# A nanobody against a PA2169 family four-helix-bundle protein

Target, from Cyclobacteriaceae: MTHLEELTSTLNDLVLINNDRIEGYQNAIDSLEVQDADLKMLFAKMISNSRDHVSVLGDLILKAGGEIEEGTTASGKIFRSWMSIKSLFSGSDRTSILESCEGGEDAALKAYDMALSSDVEMNVGVRQALMDQRVSLSGDHNQVKKMRDLNKTLA

Starting nanobody (both chains numbered sequentially): QVQLQESGGGLVQAGDSLRLSCAASGRTFRIATMGWFRQAPGKEREFVAGINVIFDTTHYADFVKGRFTISRDNVKNTVYLQMNSLKPEDTAVYYCAAGRRLYVISSVREVDYWGQGTQVTVSS

The two are predicted to dock like this:
């Protein structure tokens, strides 16, 4: 596999994890009740952030001569944390939803760490883009974790 | 490059258990998924079980029906296949497989590295 093919494969894995994140948060929103408007707004922000991440990754893939892969890890079955959210139904417990989202955020962060610690050659611009996205995801992860912890205390 | 070395195969009787091991060496930081395939005489190589090495999430072929369990040792870059309630139809060469993508390796096309194989024979 060439250097550019290794780079585009790495970037496409991150596209797929972000697409999983979008689907997972949409399923979470669909499972929430009207009184959970605060979580729906937070999760909509998470979806928007991942769409921005996918747009940046796609540009980098095209510049490297690759093709942007479509779909989610549902076709790949790798990120089981968001898969548990797919079995949610209306009225699901707010704490359970937050725990699933937190687990999925851990998965996304680990995928970025694997990419950044790999021996795949990245120019400074590509590396900076991935680091910026990891910082964004870390902030999102902290928000979900805080909301989960607060919800457990008030329960 | 990545080298995969299987061990633990052998001859057992129906109903017995057997544990296969696969040790990965070389550029193991390139491995995102590992798994097991098998090939019976005259048949195509078929997926048995796979594991994502980041999250330890697992996937099994339907014929497993809860009899086999895949697991891994984070420290040793080793995956295991615990095979319980073995049947004569489980007789095959079992191959360790590894992939670089974050997909579950569920078909031969998704496998980047193969082991040499270990024979499992289940007598009635």
């Amino acid at each position: 596999m060439t250097h550019l093919e290794e780079l585009t494969s790495t970037l496409n894995d991150l596209v797929l994890i972000n697409n999983d994140r979008i689907e997972g948060y949409q399923n979470a929103i669909d499972s929430l009740e009207v009184q959970d408007a605060d979580l729906k707004m937070l999760f909509a922000k998470m979806i928007s952030n991942s769409r921005d991440h996918v747009s940046v990754l796609g540009d980098l893939i095209l510049k490297a001569g690759g093709e942007i892969e479509e779909g989610t890890t549902a076709s790949g079955k790798i990120f089981r944390s968001w898969m548990s959210i797919k079995s949610l139904f209306s009225g699901s417990d707010r704490t359970s939803i937050l725990e699933s989202c937190e687990g999925g955020e851990d998965a996304a962060l680990k995928a970025y760490d694997m990419a950044l610690s790999s021996d795949v050659e990245m120019n400074v611009g590509v590396r900076q883009a991935l680091m910026d996205q990891r910082v964004s995801l870390s902030g999102d992860h902290n928000q979900v974790k805080k909301m989960r912890d607060l919800n457990k205390t008030l329960a | 490059q990545v080298q995969l070395q299987e061990s633990g195969g052998g001859l057992v009787q129906a109903g017995d258990s057997l544990r296969l091991s696969c040790a990965a060496s070389g550029r193991t930081f390139r491995i995102a998924t590992m798994g097991w395939f098998r090939q019976a005489p005259g048949k195509e190589r078929e997926f048995v079980a796979g594991i994502n090495v980041i999250f330890d999430t697992t996937h099994y072929a339907d014929f497993v029906k809860g009899r086999f369990t895949i697991s891994r040792d984070n420290v040793k870059n080793t995956v295991y296949l615990q095979m319980n309630s073995l049947k004569p139809e489980d007789t095959a060469v079992y191959y360790c497989a590894a992939g670089r993508r974050l997909y579950v390796i569920s078909s031969v096309r998704e496998v980047d590295y193969w082991g040499q194989g270990t024979q499992v024979t289940v007598s009635s």

All structures and binding outcomes here are computed, not measured.

## 1. A32G+Y103M

Binder A32 in CDR1 touches target M114, while Y103 in CDR3 contacts target L16 and hydrogen-bonds to E69. Predicted binding is about unchanged, so the starting design remains the parent sequence, the best so far. Methionine keeps L16 without the hydrogen bond, and glycine only grazes M114, suggesting that neither weakened contact is essential.

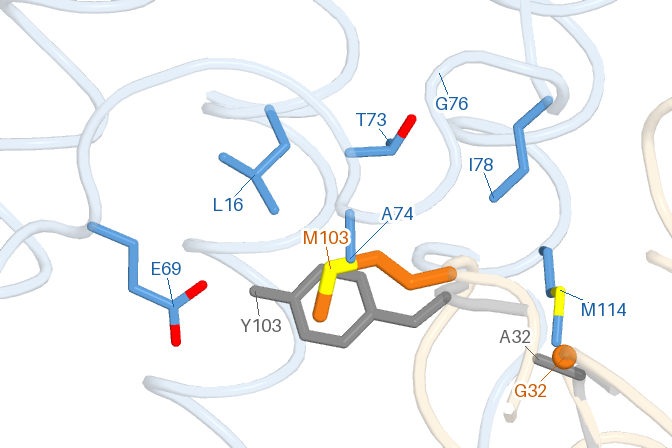
A32G+Y103M near target L16, E69 and M114, with old side chains gray, new ones orange and target residues blue. In every panel, a dashed line is a polar contact in that particular model; some don't hold up in repeat predictions, and the text doesn't count them.

## 2. I54L+F55G

In CDR2, I54 rests against target K110 and M114, and F55 against F79, A107 and K110. This variant is predicted to bind far worse and is dropped. It has no reliable placement, plausibly because glycine removes a large packing surface.

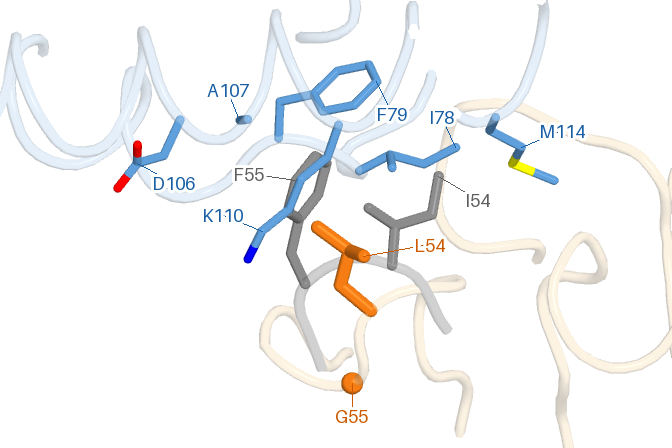
I54L+F55G laid onto the parent's pose, near target F79, A107, K110 and M114.

## 3. I54V+Y103K

Binder I54 contacts target K110 and M114, and Y103 meets L16 and E69. Following these swaps, the nanobody is expected to bind more tightly, and both carry forward. Valine retains M114, while lysine keeps L16 and forms a salt bridge with E69. Charge pairing may explain the gain, though neither swap is tested alone.

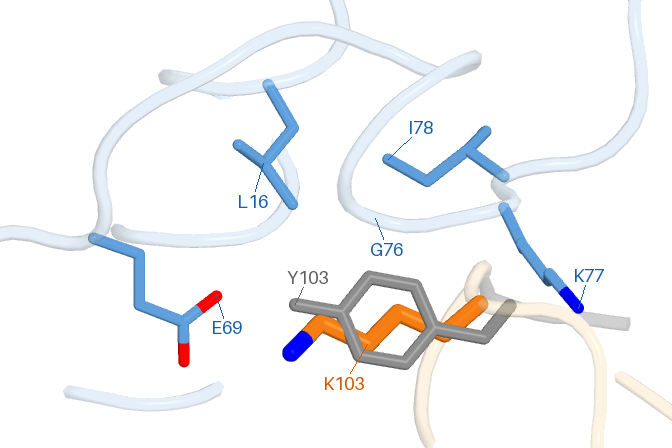
Y103K near target L16 and E69.

## 4. F55Y+V104G

Binder F55 now touches target I17 and A107, while V104 in CDR3 has no steady partner. The model predicts tighter binding, and this becomes the parent sequence. Tyrosine keeps both contacts, adds target W82 and hydrogen-bonds to D20, so its hydroxyl seems well placed. Glycine only brushes target F79 but may let the loop settle.

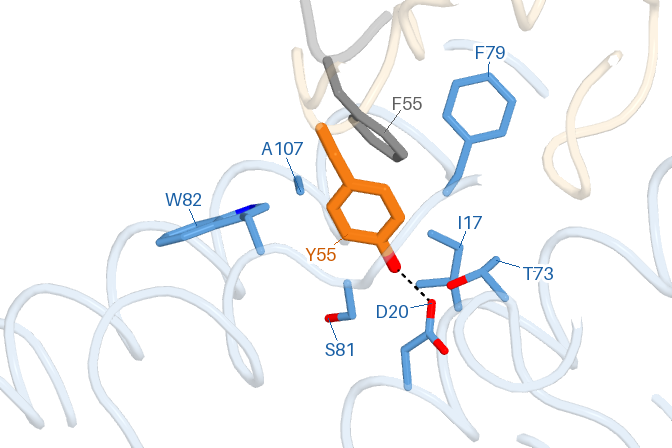
F55Y near target I17, D20, W82 and A107.

## 5. R30K+R101N

R30 in CDR1 forms salt bridges with target E6 and D119. R101 in CDR3 lies against target S9 and D13, pairing with D13 and E69. The variant's predicted binding is far worse, and it is discarded. No dependable pose emerges. Lysine preserves charge but asparagine does not, making position 101 the likelier cause.

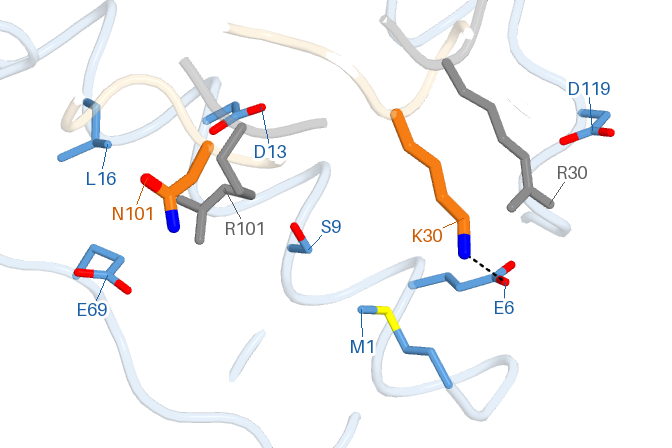
R30K+R101N near target E6, D13, E69 and D119.

## 6. T33A+R101L

T33 in CDR1 touches target F79, and R101 bridges D13 and E69. After these swaps, binding is expected to be much weaker, so neither stays. Alanine keeps F79, and leucine meets D13, A111 and M114. Binder L102 loses its backbone hydrogen bond to D13. Nonpolar packing apparently cannot replace the charged network.

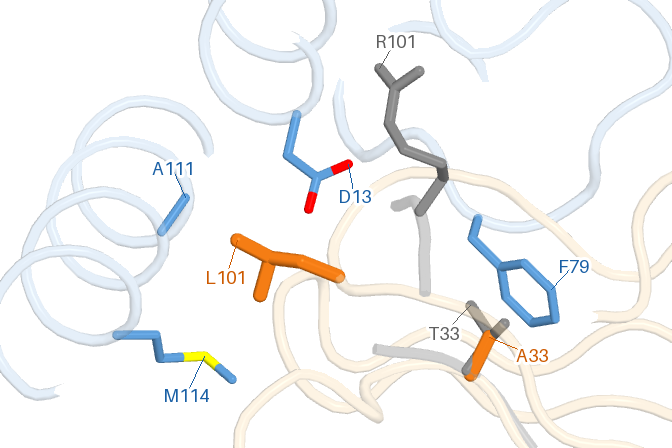
T33A+R101L near target D13, F79, A111 and M114, with the old binder laid onto the new pose.

## 7. Y55F+T57I

Binder Y55 contacts target I17, W82 and A107 and hydrogen-bonds to D20, while its CDR2 neighbour T57 grazes F79 and R80. Modelled binding is looser, and the parent sequence stands. The pose shifts, isoleucine meets target I78, and phenylalanine loses D20 and W82. This supports a role for the hydroxyl, although T57I may contribute.

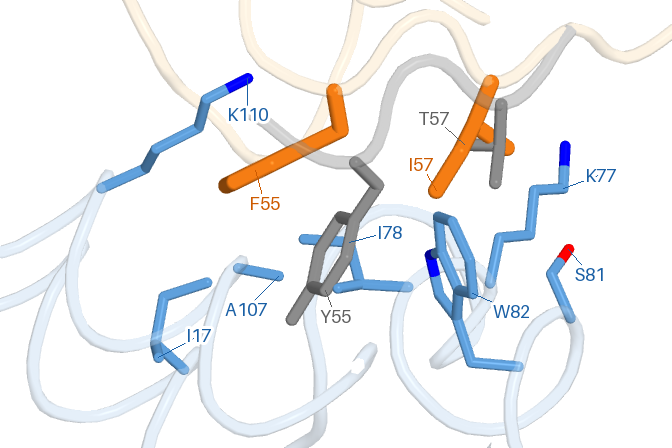
Y55F+T57I near target I17, I78, W82 and A107.

## 8. G50M+R101P

G50 in CDR2 lightly touches target F79, while R101 pairs with D13 and E69. This variant is predicted to bind worse and is set aside. Proline contacts D13 and M114 but cannot form salt bridges. Methionine reaches target K77 and I78, perhaps partly offsetting that loss.

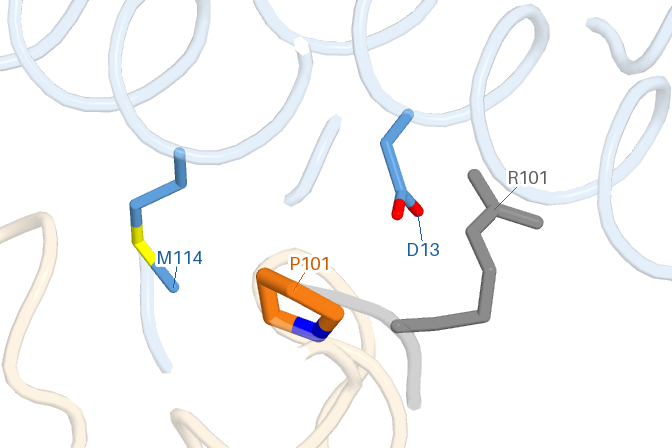
R101P near target D13 and M114, with the old binder laid onto the new pose.

## 9. V54F+T57W

Binder V54 sits against target A107, A111 and M114, and T57 skims F79 and R80. Following these swaps, the nanobody is expected to bind less tightly, so both are dropped. Phenylalanine meets K110 and M114, and tryptophan covers F79, R80 and S81. Binder V53 and Y55 lose their hydrogen bonds to K110 and D20, suggesting that the bulk unseats CDR2.

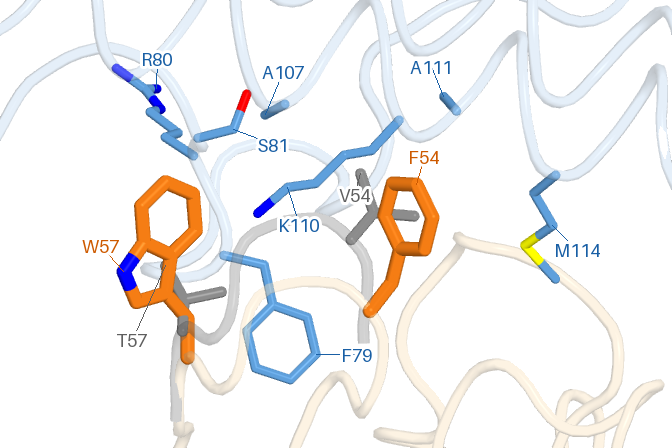
V54F+T57W near target F79, R80, S81, K110 and M114.

## 10. R101K+G104I

Binder R101 engages target S9, D13 and E69, and binder G104 brushes F79. Predicted binding is far looser, and the parent sequence is retained. The model cannot place this variant reliably. Lysine may lack arginine's reach and hydrogen-bonding geometry, or isoleucine may crowd the loop.

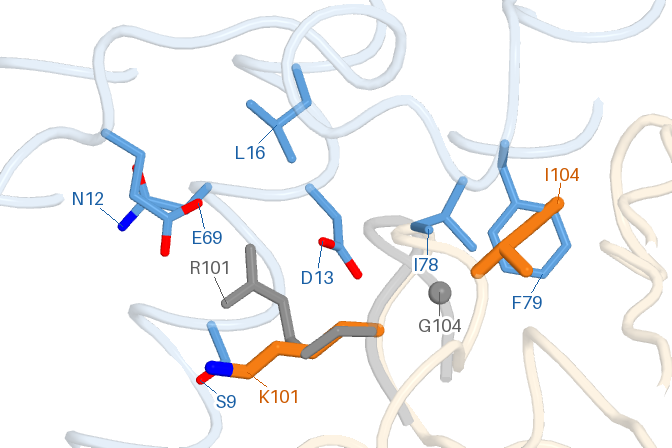
R101K+G104I laid onto the parent's pose, near target D13, E69 and F79.

## 11. Y55L+R101T

Binder Y55 hydrogen-bonds to target D20, and R101 pairs with D13 and E69. For this variant, computed binding is far worse, and it goes no further. No convincing pose is found, perhaps because both loops lose their grip on acidic residues.

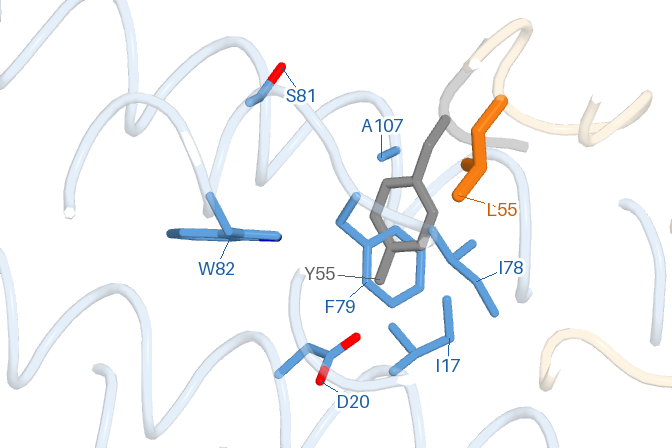
Y55L near target I17, D20, W82 and A107.

## 12. F29G+R101P

F29 in CDR1 lies against target S118 and D119, and R101 bridges D13 and E69. With these swaps, expected binding falls sharply, and neither is kept. The pose is unresolved. Proline cost less alongside G50M, so the accompanying swap seems to matter.

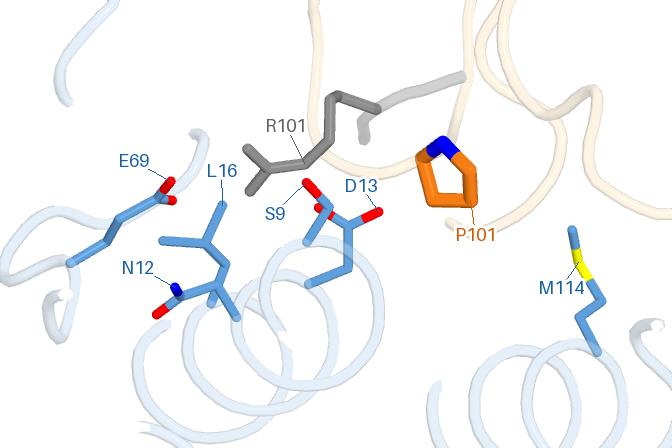
R101P laid onto the parent's pose, near target D13 and E69.

## 13. R101K+L102R

Beside R101 and its salt bridges, binder L102 contacts target D13 and I17 and hydrogen-bonds to D13 through its backbone. The prediction is much looser binding, leaving the parent sequence in place. No trustworthy pose appears despite the added positive charge, suggesting that side-chain shape matters here too.

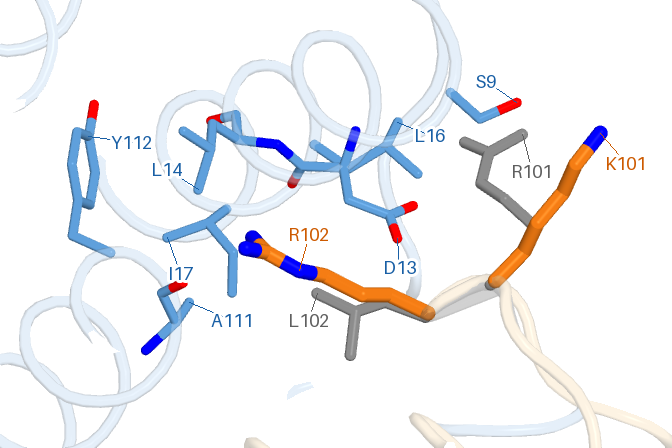
R101K+L102R laid onto the parent's pose, near target D13 and I17.

## 14. R101N+I105F

Binder R101 pairs with target D13 and E69, while I105 in CDR3 grazes F79. This variant is predicted to bind far worse and is discarded. Its placement is uncertain, as with the earlier R101N variant, which points toward the missing arginine.

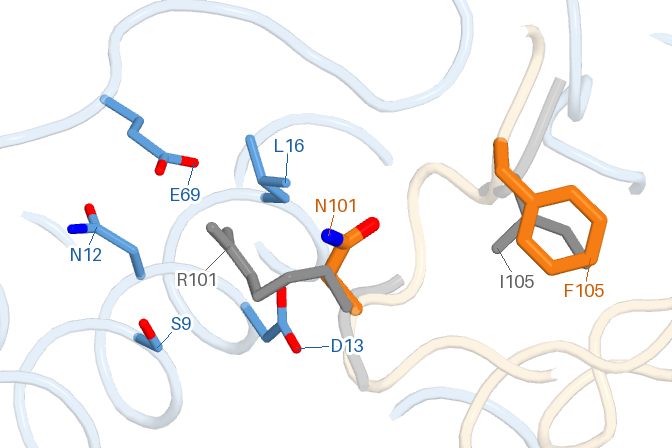
R101N+I105F laid onto the parent's pose, near target D13 and E69.

## 15. I31T+T33N

In CDR1, I31 just reaches target M114, and T33 touches F79. Following these swaps, the nanobody is expected to bind far more tightly, and both join the parent sequence. Threonine rests more fully against M114, and asparagine keeps F79. Some contacts disappear, including binder R30's salt bridge with target E6. The contacts do not explain so large a gain.

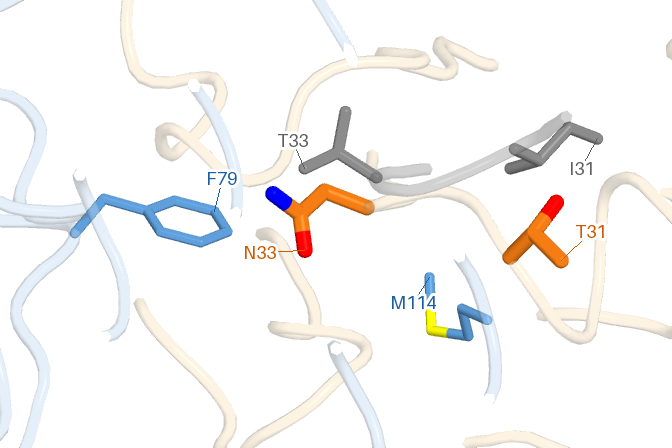
I31T+T33N near target F79 and M114.

## 16. Y55K+E110H

Binder Y55 contacts target I17, S81, W82 and A107 and hydrogen-bonds to D20. Binder E110 in CDR3 hydrogen-bonds to target S75. Modelled binding is far looser, so neither swap stays. Lysine pairs with D20 and hydrogen-bonds to T73 but loses S81 and W82, while histidine finds no steady partner. The salt bridge apparently cannot offset these combined losses.

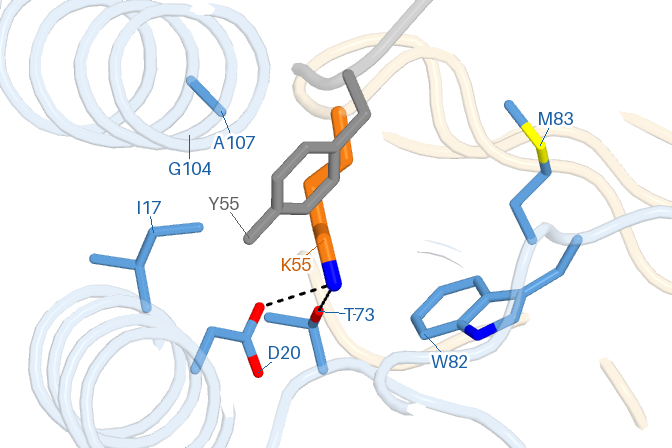
Y55K near target I17, D20, T73, W82 and A107.

## 17. N33H+G104K

Binder N33 touches target F79, and the backbone of binder G104 now hydrogen-bonds to T73 and S75. For this variant, predicted binding is far worse, and it is dropped. The pose shifts, histidine has no steady contact, and lysine sits near target K77. Charge repulsion and lost backbone bonds are plausible causes.

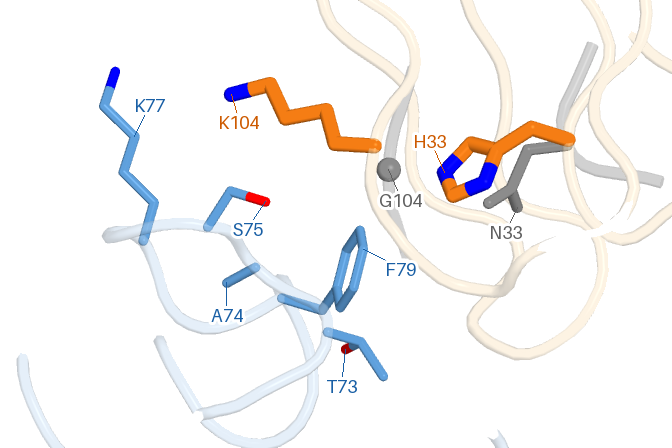
N33H+G104K near target T73, S75, K77 and F79.

## What this target wants

The best design is variant 15, carrying I31T+T33N+I54V+F55Y+Y103K+V104G. It has a confidently modelled interface and is predicted to bind far better than the start.

Final sequence: QVQLQESGGGLVQAGDSLRLSCAASGRTFRTANMGWFRQAPGKEREFVAGINVVYDTTHYADFVKGRFTISRDNVKNTVYLQMNSLKPEDTAVYYCAAGRRLKGISSVREVDYWGQGTQVTVSS

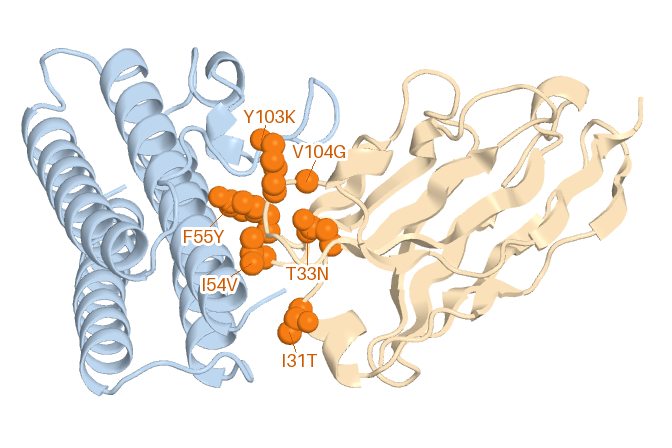
The final complex, with the target pale blue, the binder pale orange and side chains that differ from the start as orange spheres.

Because swaps come in pairs, individual preferences are inferences. In CDR3, the predictions favor arginine at 101 to bridge target D13 and E69, with L102 beside it on D13. They also favor K103 and glycine at 104, in a stretch that hydrogen-bonds to the target's T73–S75 loop.

In CDR2, they favor tyrosine at 55, combining ring contacts to target I17, W82 and A107 with a hydrogen bond to D20, and compact valine at 54 against A107, A111 and M114. In CDR1, they favor the small polar pair T31 and N33 against target M114 and F79.

The predictions argue against replacing R101 or Y55, even with lysine, against large aromatics at 54 and 57 together, and against bulk or positive charge at binder position 104.